The target was a glycosyltransferase from Bacillota, with the sequence: MKMEKTISKPKILIVHNYYQIPGGEDTVVANETKLLKQKGHEVVFYSRNNSELKDLNLFQKLCLPFTTVFSIKTYREVKEVIKKQNIDIVHVHNTLNLISPSVYYAAFACKVPVVQTIHNFRMLCPAATFYRNGNICEDCTSKGLKCAIKYSCYRQSKLQTIACVVTLKLHRFFGTYKKLNYICLTEFNMLKLLELNKGKKKIIDPEKVFIKPNFINIE

The starting nanobody, numbered sequentially rather than by an antibody scheme, was: QVQLVETGGGLVQPGGSLRLSCTASGYTNDLTRLNWVRQAPGKGLEWLSGIRELSGRIYYVDSVKGRFTISRDNAKNTLYLQMNSLQPDDTAVYFCARVFFIIFEIPRAYWGQGTQVTVSS

Here is the predicted structure of the unmutated complex.
């Protein structure tokens, strides 16, 4: 207890990509930011908003599938923020569509740990819900991510779903997700996330998965 | 499973130097800081220095900057504190501590047993 109060708290960079239509994730991000500040953390914010997609010129729109997978803009900007602001932990919420997983690589280059909050099932299911046409759908975990393209699971758009699927497949292949720490909302969400490890290759490091409601009083 | 053992304490004259060692075993991750903390007789805990597990970023309380140096040897799982220009008010039990910062949670702390440092003529 005394130790807690005498050790400087990590300086946190919160990273969030807002959807065009506000959702429950945005409220969670705001409340978590407030809680971190109340607990004594210095907080810096890096965000992109998908409303920016409306302002893209033709060249930028043609590049969008590639920048959804890896945004050079995000990589450079986040690296600069981490270095100039002396960031200790990068806390990521949403990376679609503009931030991309390049934020993780900016943190890796600066040797700063990444904590990814799991708001939904999008790491496994591009629709994020395991739900389609009124029924449970586990096709992307049982049959493969290509099913999502068939069903246009991300924003009812085949093209946007392809970008989501390619992002997931490439970063699963490169081991990006194994390097992250995770905060899940419930034990059920944790067990679902760990289903990524059912194949031959470990996608998630089970030792780096934590449950958010698991606040314990520690001296 | 997580174990921390401090060594290197002892009696030293004012102006002298000591190097403390802490062998840290067991589970750790990239959210961890390794720390030196002391407790003088009849006083509370005083944090002195810390080093981040992944980045190696180092922190000091102002009162020891320039006199104390934290370092570690990852191959040996050993944390060091080099203490120079010791004065009688540096007399304390010195602990190493492994602290996990899981955001939204109260940090978990694992402590060694401590090593006595006595500075006197």
């Amino acid at each position: 207890m005394k130790m807690e109060k005498t050790i400087s708290k990590p300086k946190i960079l919160i990273v969030h990509n807002y959807y065009q239509i506000p959702g429950g994730e945005d409220t969670v991000v705001a409340n978590e930011t407030k809680l971190l500040k109340q607990k004594g953390h210095e907080v810096v914010f890096y965000s992109r908003n998908n409303s920016e997609l409306k302002d893209l010129n033709l060249f930028q729109k043609l590049c969008l599938p590639f920048t959804t997978v890896f945004s050079i803009k995000t990589y450079r900007e986040v690296k600069e923020v981490i270095k100039k602001q002396n960031i200790d932990i990068v806390h990521v919420h949403n990376t679609l569509n503009l931030i991309s997983p390049s934020v993780y690589y900016a943190a890796f280059a600066c040797k700063v740990p990444v904590v990814q909050t799991i708001h939904n099932f999008r790491m496994l299911c591009p629709a994020a819900t395991f739900y389609r046409n009124g029924n449970i759908c586990e096709d992307c975990t049982s049959k493969g991510l290509k099913c999502a393209i068939k069903y246009s699971c991300y924003r009812q758009s085949k093209l946007q779903t392809i970008a989501c699927v390619v992002t997931l497949k490439l970063h699963r292949f490169f081991g990006t997700y194994k390097k992250l720490n995770y905060i899940c909302l419930t034990e059920f969400n944790m067990l679902k996330l760990l289903e990524l490890n059912k194949g031959k290759k470990k996608i998630i490091d089970p030792e780096k998965v934590f449950i958010k409601p698991n606040f314990i009083n520690i001296e | 499973q997580v174990q921390l053992v401090e060594t290197g304490g002892g009696l030293v004259q004012p102006g002298g130097s000591l190097r403390l060692s802490c062998t840290a075993s067991g589970y750790t991750n990239d959210l961890t800081r390794l720390n030196w903390v002391r407790q003088a007789p009849g006083k509370g805990l005083e944090w002195l220095s810390g080093i981040r597990e992944l980045s190696g970023r180092i922190y000091y309380v102002d009162s020891v900057k320039g006199r104390f140096t934290i370092s570690r040897d990852n191959a040996k799982n050993t944390l060091y504190l080099q203490m120079n220009s010791l004065q009688p008010d540096d007399t304390a039990v010195y602990f190493c501590a492994r602290v996990f910062f899981i955001i939204f949670e109260i940090p978990r702390a694992y402590w060694g047993q401590g090593t006595q440092v006595t500075v006197s003529s």

All structures and effects on binding described here were predicted computationally, and none was measured.

The first step swapped binder isoleucine 106 to leucine in CDR3, which was estimated to leave binding essentially unchanged. Both isomers only grazed target Glu4, suggesting that little depended on this peripheral side chain. The starting design remained the parent, the best design so far.

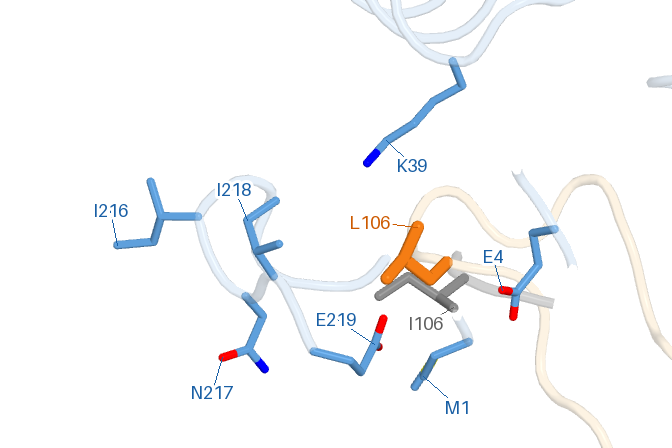
Isoleucine 106 to leucine near target Glu4 and Asn217, with the old side chain gray, the new one orange and target residues blue. Only one of the repeated predictions is pictured each time, with dashes for its possible hydrogen bonds; some don't hold up in repeat predictions, and the text doesn't count them.

The second step swapped isoleucines 102 and 103 to leucine and glutamate 105 to alanine, and this variant was predicted to bind more tightly than the parent. Leu102 kept target Phe210 and added Phe215, while Leu103 kept target Ile12, His91 and Val115 and added Ile183. Glu105 had only brushed target Ile211, whereas Ala105 rested against Phe215. Binder Phe100 also gained contact with target Phe210. CDR3 probably fitted this largely hydrophobic surface better, although no single swap could be credited. All three were carried forward.

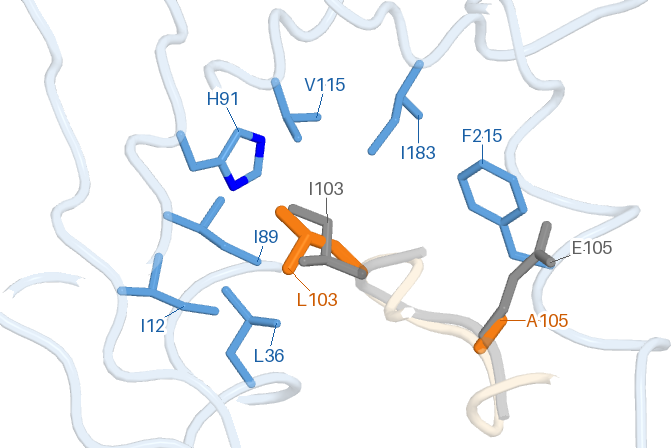
Isoleucine 103 to leucine and glutamate 105 to alanine, with target Ile12, Ile183 and Phe215.

For aspartate 30 to asparagine, asparagine 35 to methionine and serine 55 to proline, predicted affinity was far below the parent's. Binder Asp30 had touched target Pro113, hydrogen-bonded to Asn181 and formed a salt bridge with Lys208, which neutral asparagine could not preserve. Proline may also have distorted CDR2 beside target Lys111, but the variant could not be placed reliably, leaving the cause open.

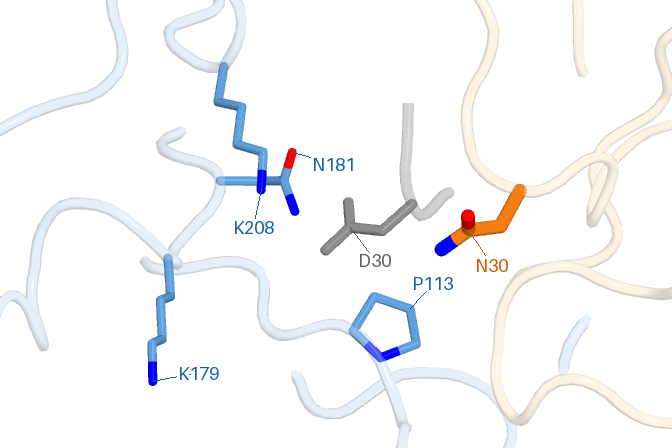
Aspartate 30 to asparagine, laid onto the parent's pose near target Asn181 and Lys208.

A variant swapping leucine 54 to tyrosine, phenylalanine 104 to lysine and isoleucine 106 to valine performed far worse than the parent in prediction. Binder Leu54 had lain against target Lys111, Val112 and Pro113, and binder Phe104 among target Glu32, Leu35, Leu36, His91 and Ile183. No dependable pose emerged, but replacing that well-surrounded ring with a charge was a plausible cause.

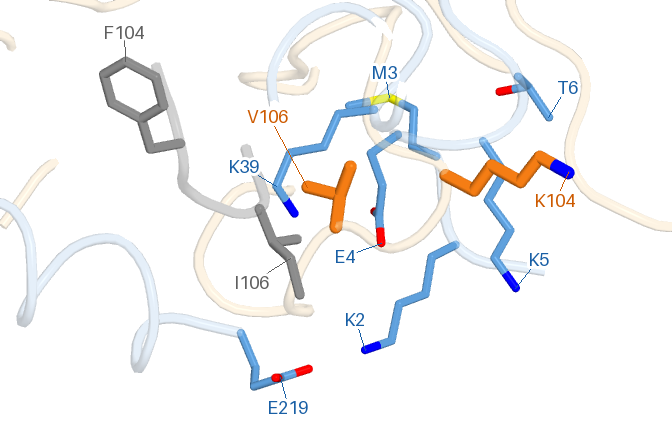
Phenylalanine 104 to lysine and isoleucine 106 to valine, laid onto the parent's pose near target Glu4 and Lys39.

With phenylalanine 101 to tryptophan, phenylalanine 104 to lysine and arginine 108 to tryptophan, the modelled complex seemed far more loosely bound, and its geometry was uncertain. Lys104 was again suspect, though tryptophan might also have crowded target Pro10, where Phe101 had rested. Binder Arg108 had no consistent contact to lose.

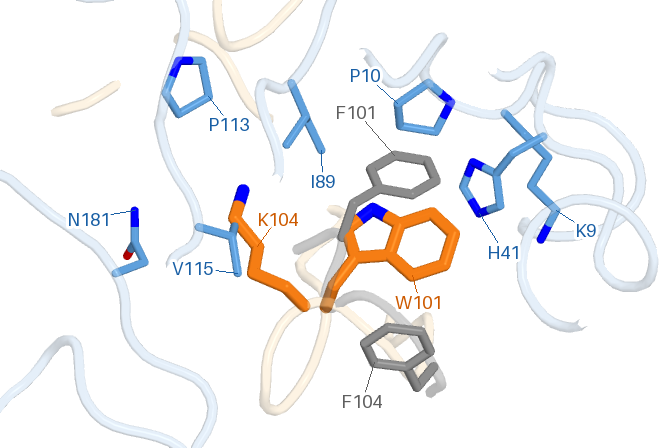
Phenylalanine 104 to lysine and phenylalanine 101 to tryptophan, laid onto the parent's pose near target Pro10 and Ile89.

Swapping leucine 54 to tryptophan, tyrosine 59 to isoleucine and leucine 103 to aspartate was estimated to diminish binding greatly. Without a trustworthy structure, the old contacts suggested two costs. Isoleucine could not replace the hydrogen bond from Tyr59 to target Asp88, and aspartate would bury a charge among target Ile12, Val115 and Ile183.

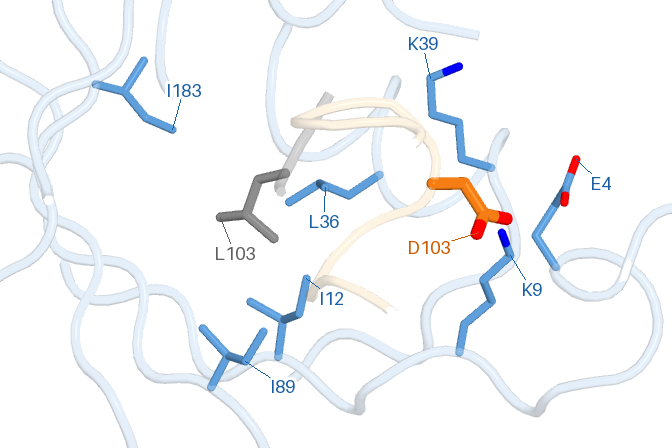
Leucine 103 to aspartate, laid onto the parent's pose near target Ile12 and Ile183.

The next step combined leucine 31 to phenylalanine, leucine 103 to asparagine and phenylalanine 104 to tyrosine, and the variant was predicted to bind more weakly than the parent. Its placement was unresolved. Binder Leu31 had fitted among target Ile89, Pro113, Val115 and Asn181, where a ring may have been too bulky, while the other swaps brought polar groups to mostly nonpolar sites.

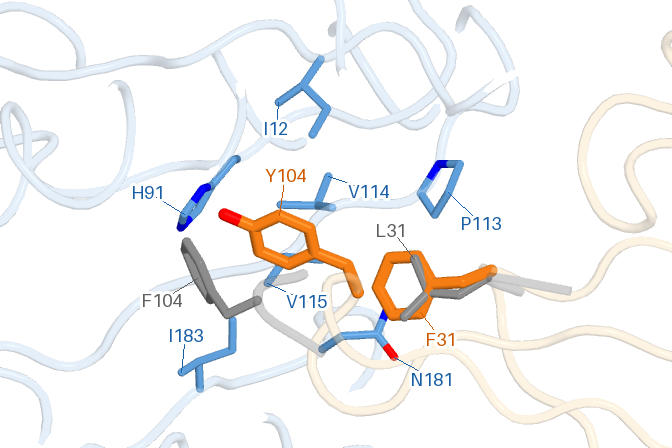
Phenylalanine 104 to tyrosine and leucine 31 to phenylalanine, laid onto the parent's pose near target His91, Pro113 and Val115.

For serine 55 to aspartate alone, computed affinity was far lower than the parent's. Serine had contacted target Lys111, so an acid might have seemed complementary, yet no convincing complex resulted. This CDR2 position may have needed a small, neutral residue compatible with the loop's shape.

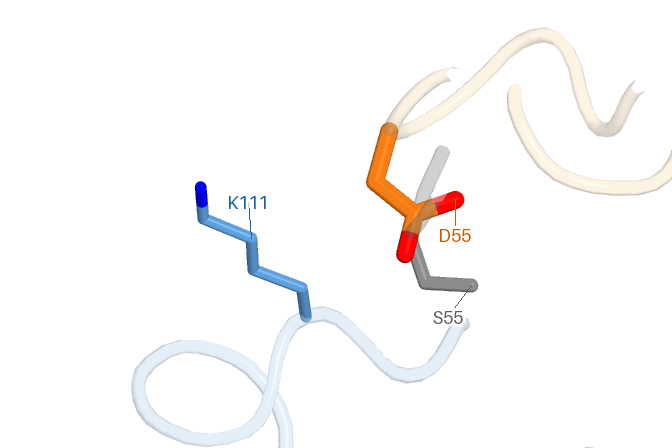
Serine 55 to aspartate beside target Lys111.

The variant with leucine 54 to phenylalanine, serine 55 to histidine and phenylalanine 104 to leucine fared far worse than the parent in the model and had no clear binding mode. It enlarged both binder residues beside target Lys111 and removed the ring against target Leu35 and Leu36. Either crowding or lost packing could have contributed.

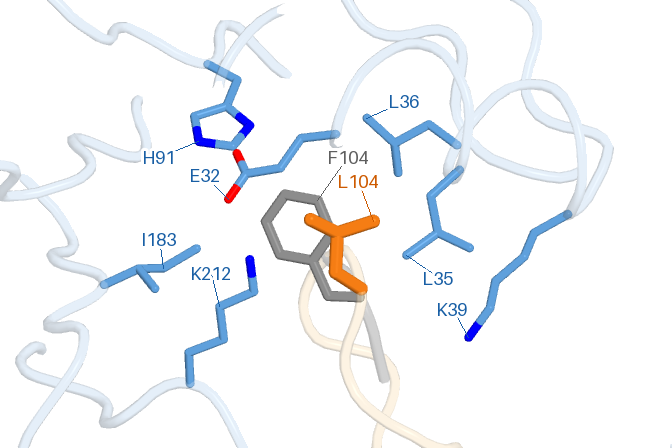
Phenylalanine 104 to leucine among target Glu32, Leu35 and Leu36.

With leucine 54 to valine, leucine 103 to tyrosine and alanine 105 to tyrosine, the predicted complex seemed much looser and lacked a settled arrangement. The tyrosines may have overfilled the spaces that Leu103 and Ala105 had occupied against the target's strands and Phe215, and valine may have fallen short of its Lys111 loop.

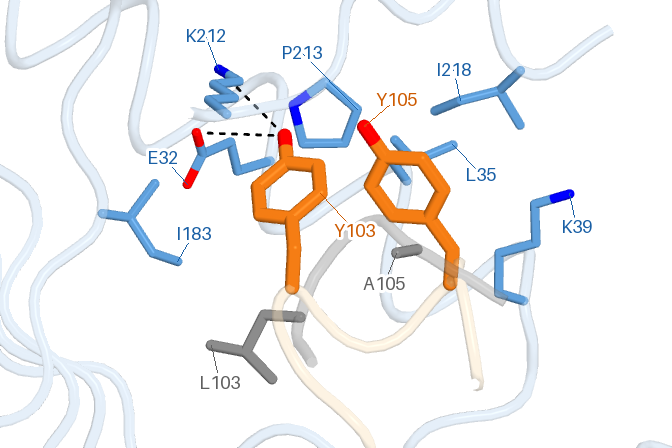
Leucine 103 and alanine 105 to tyrosine near target Leu35, Ile183 and Pro213.

The model estimated that arginine 52 to lysine diminished binding. Lysine kept the salt bridge to target Asp88 but lost arginine's packing against it. Hydrogen bonds from binder Tyr59 to target Asp88 and binder Tyr27 to the target's Glu207 backbone also disappeared. Positive charge alone was apparently insufficient.

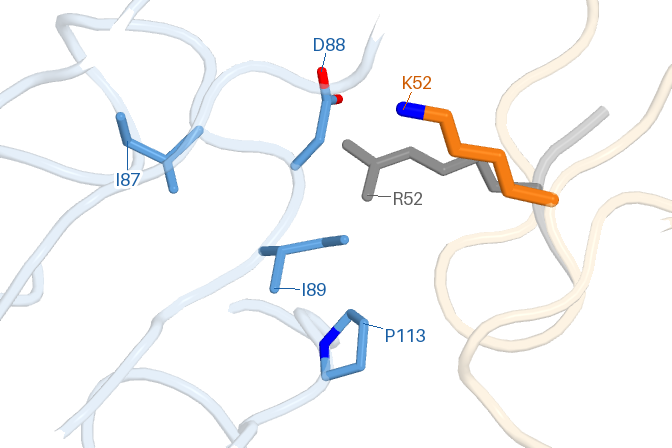
Arginine 52 to lysine beside target Asp88 and Ile89.

After the single swap of asparagine 35 to threonine, the variant was predicted to bind far more weakly than the parent and could not be positioned with confidence. Asn35 had only skimmed target Ile7, so its contacts did not explain the loss.

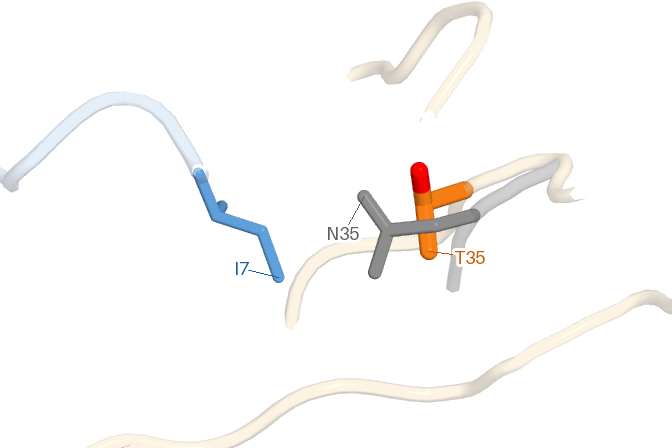
Asparagine 35 to threonine near target Ile7.

For isoleucine 106 to proline, arginine 108 to isoleucine and alanine 109 to tyrosine, predicted affinity was higher than the parent's. Tyr109 settled against target Met3, where alanine had made no lasting contact. Pro106 only grazed target Ile218, and position 108 remained without a steady partner. Binder Ser55 gained a backbone hydrogen bond with target Lys111, while binder Tyr27 lost its bond to target Glu207. The aromatic contact with methionine or a stiffer loop may have helped. This variant became the parent.

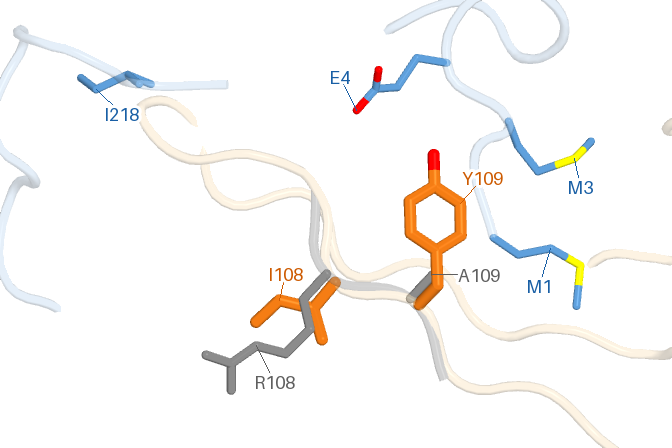
Alanine 109 to tyrosine and arginine 108 to isoleucine near target Met3 and Ile218.

A variant swapping leucine 31 to aspartate, arginine 52 to glutamate and tyrosine 109 to asparagine performed far worse in prediction than this new parent. Its pose was unreliable, but each swap had a plausible cost. Asp31 would face target Ile89 and Val115, Glu52 would approach the like charge of target Asp88, and Asn109 offered no ring to target Met3.

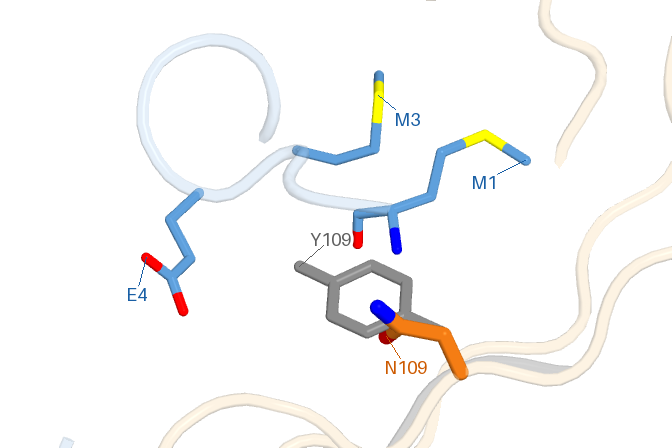
Tyrosine 109 to asparagine, laid onto the parent's pose near target Met1 and Met3.

With arginine 33 to alanine, phenylalanine 101 to tyrosine and isoleucine 108 to proline, the modelled complex seemed about as tightly bound as before. Tyr101 stayed against target Pro10 and added a hydrogen bond to the Ser8 backbone. Ala33 gave up slight contacts with target Ile7 and Ser8, and binder position 108 still made no steady contact. The effects may have been small or offsetting, and the parent was retained.

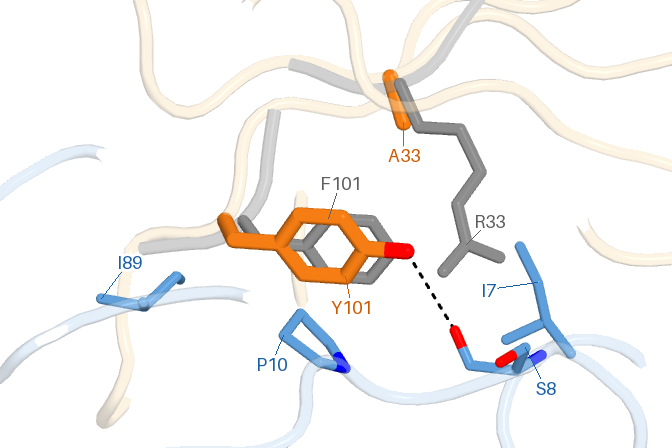
Phenylalanine 101 to tyrosine and arginine 33 to alanine near target Ile7, Ser8 and Pro10.

Swapping leucine 31 to tyrosine, serine 55 to arginine and phenylalanine 100 to tryptophan was estimated to diminish binding sharply, with no well-defined complex. All three enlarged residues that already met the target, at its Pro113, Lys111 and Phe210 respectively, so crowding was a possible cause.

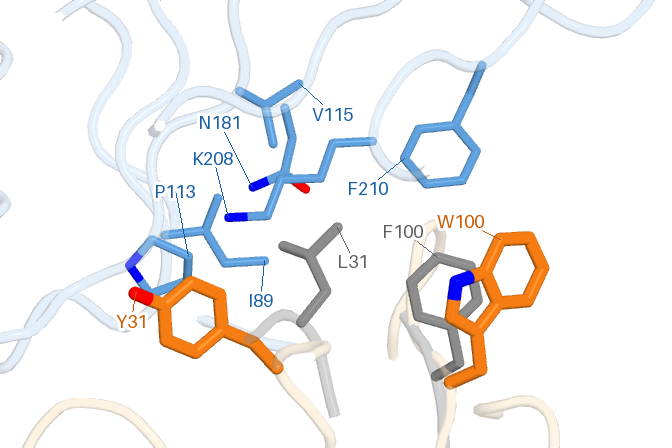
Leucine 31 to tyrosine and phenylalanine 100 to tryptophan, laid onto the parent's pose near target Pro113 and Phe210.

The arginine 52 to tryptophan variant was predicted to bind more tightly than the parent. In this parent, arginine had made only glancing contact with target Pro10, Asp88 and Ile89. Tryptophan lay against all three and hydrogen-bonded to Asp88, which also gained packing from binder Tyr59. Together with the lysine result, this suggested that a broad, flat hydrogen-bond donor mattered more than positive charge. The swap was kept.

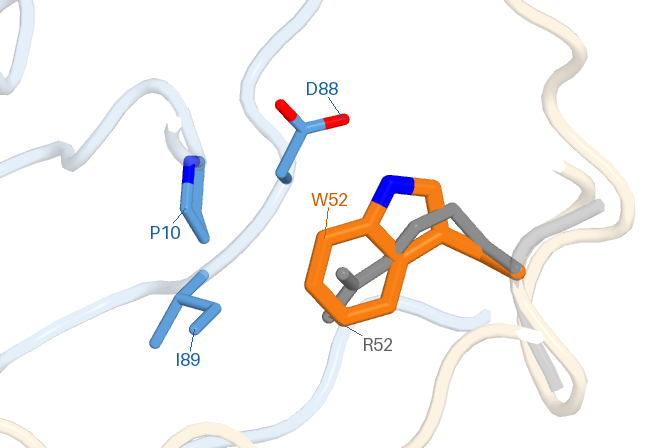
Arginine 52 to tryptophan with target Pro10, Asp88 and Ile89.

The best design thus carried Trp52, Leu102, Leu103, Ala105, Pro106, Ile108 and Tyr109, had a confidently modelled interface, and was predicted to bind far better than the start. Its sequence was: QVQLVETGGGLVQPGGSLRLSCTASGYTNDLTRLNWVRQAPGKGLEWLSGIWELSGRIYYVDSVKGRFTISRDNAKNTLYLQMNSLQPDDTAVYFCARVFFLLFAPPIYYWGQGTQVTVSS

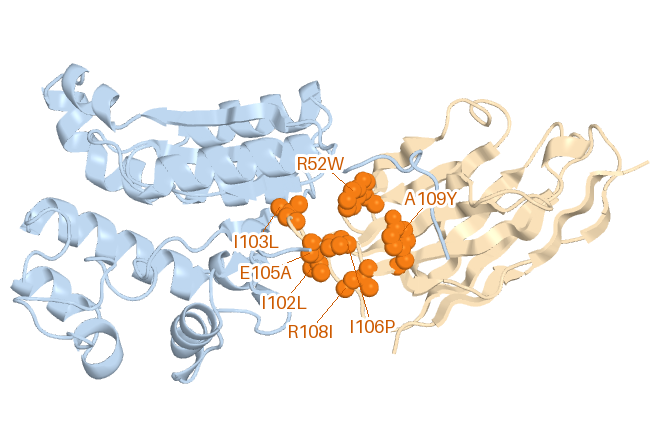
The final complex, with the target pale blue, the binder pale orange and side chains differing from the start as orange spheres.

Overall, the predictions favored a closely fitted hydrophobic CDR3: Phe100 and Leu102 against target Phe210, aliphatic Leu103 on the target's strands, aromatic Phe104 by target Leu35 and Leu36, a small residue at 105, and Tyr109 joining the framework around target Met3. In the other loops, they favored acidic Asp30 near target Lys208, leucines 31 and 54 around target Pro113, small Ser55 beside target Lys111, and Trp52, Arg57 and Tyr59 bonding to target Asp88. They disfavored lysine at binder position 52, aspartate at 55 and threonine at 35, each tested alone. On the weaker evidence of combined swaps, they also argued against polar or bulkier residues at 31 and 103, and against replacing Leu54 or Phe104.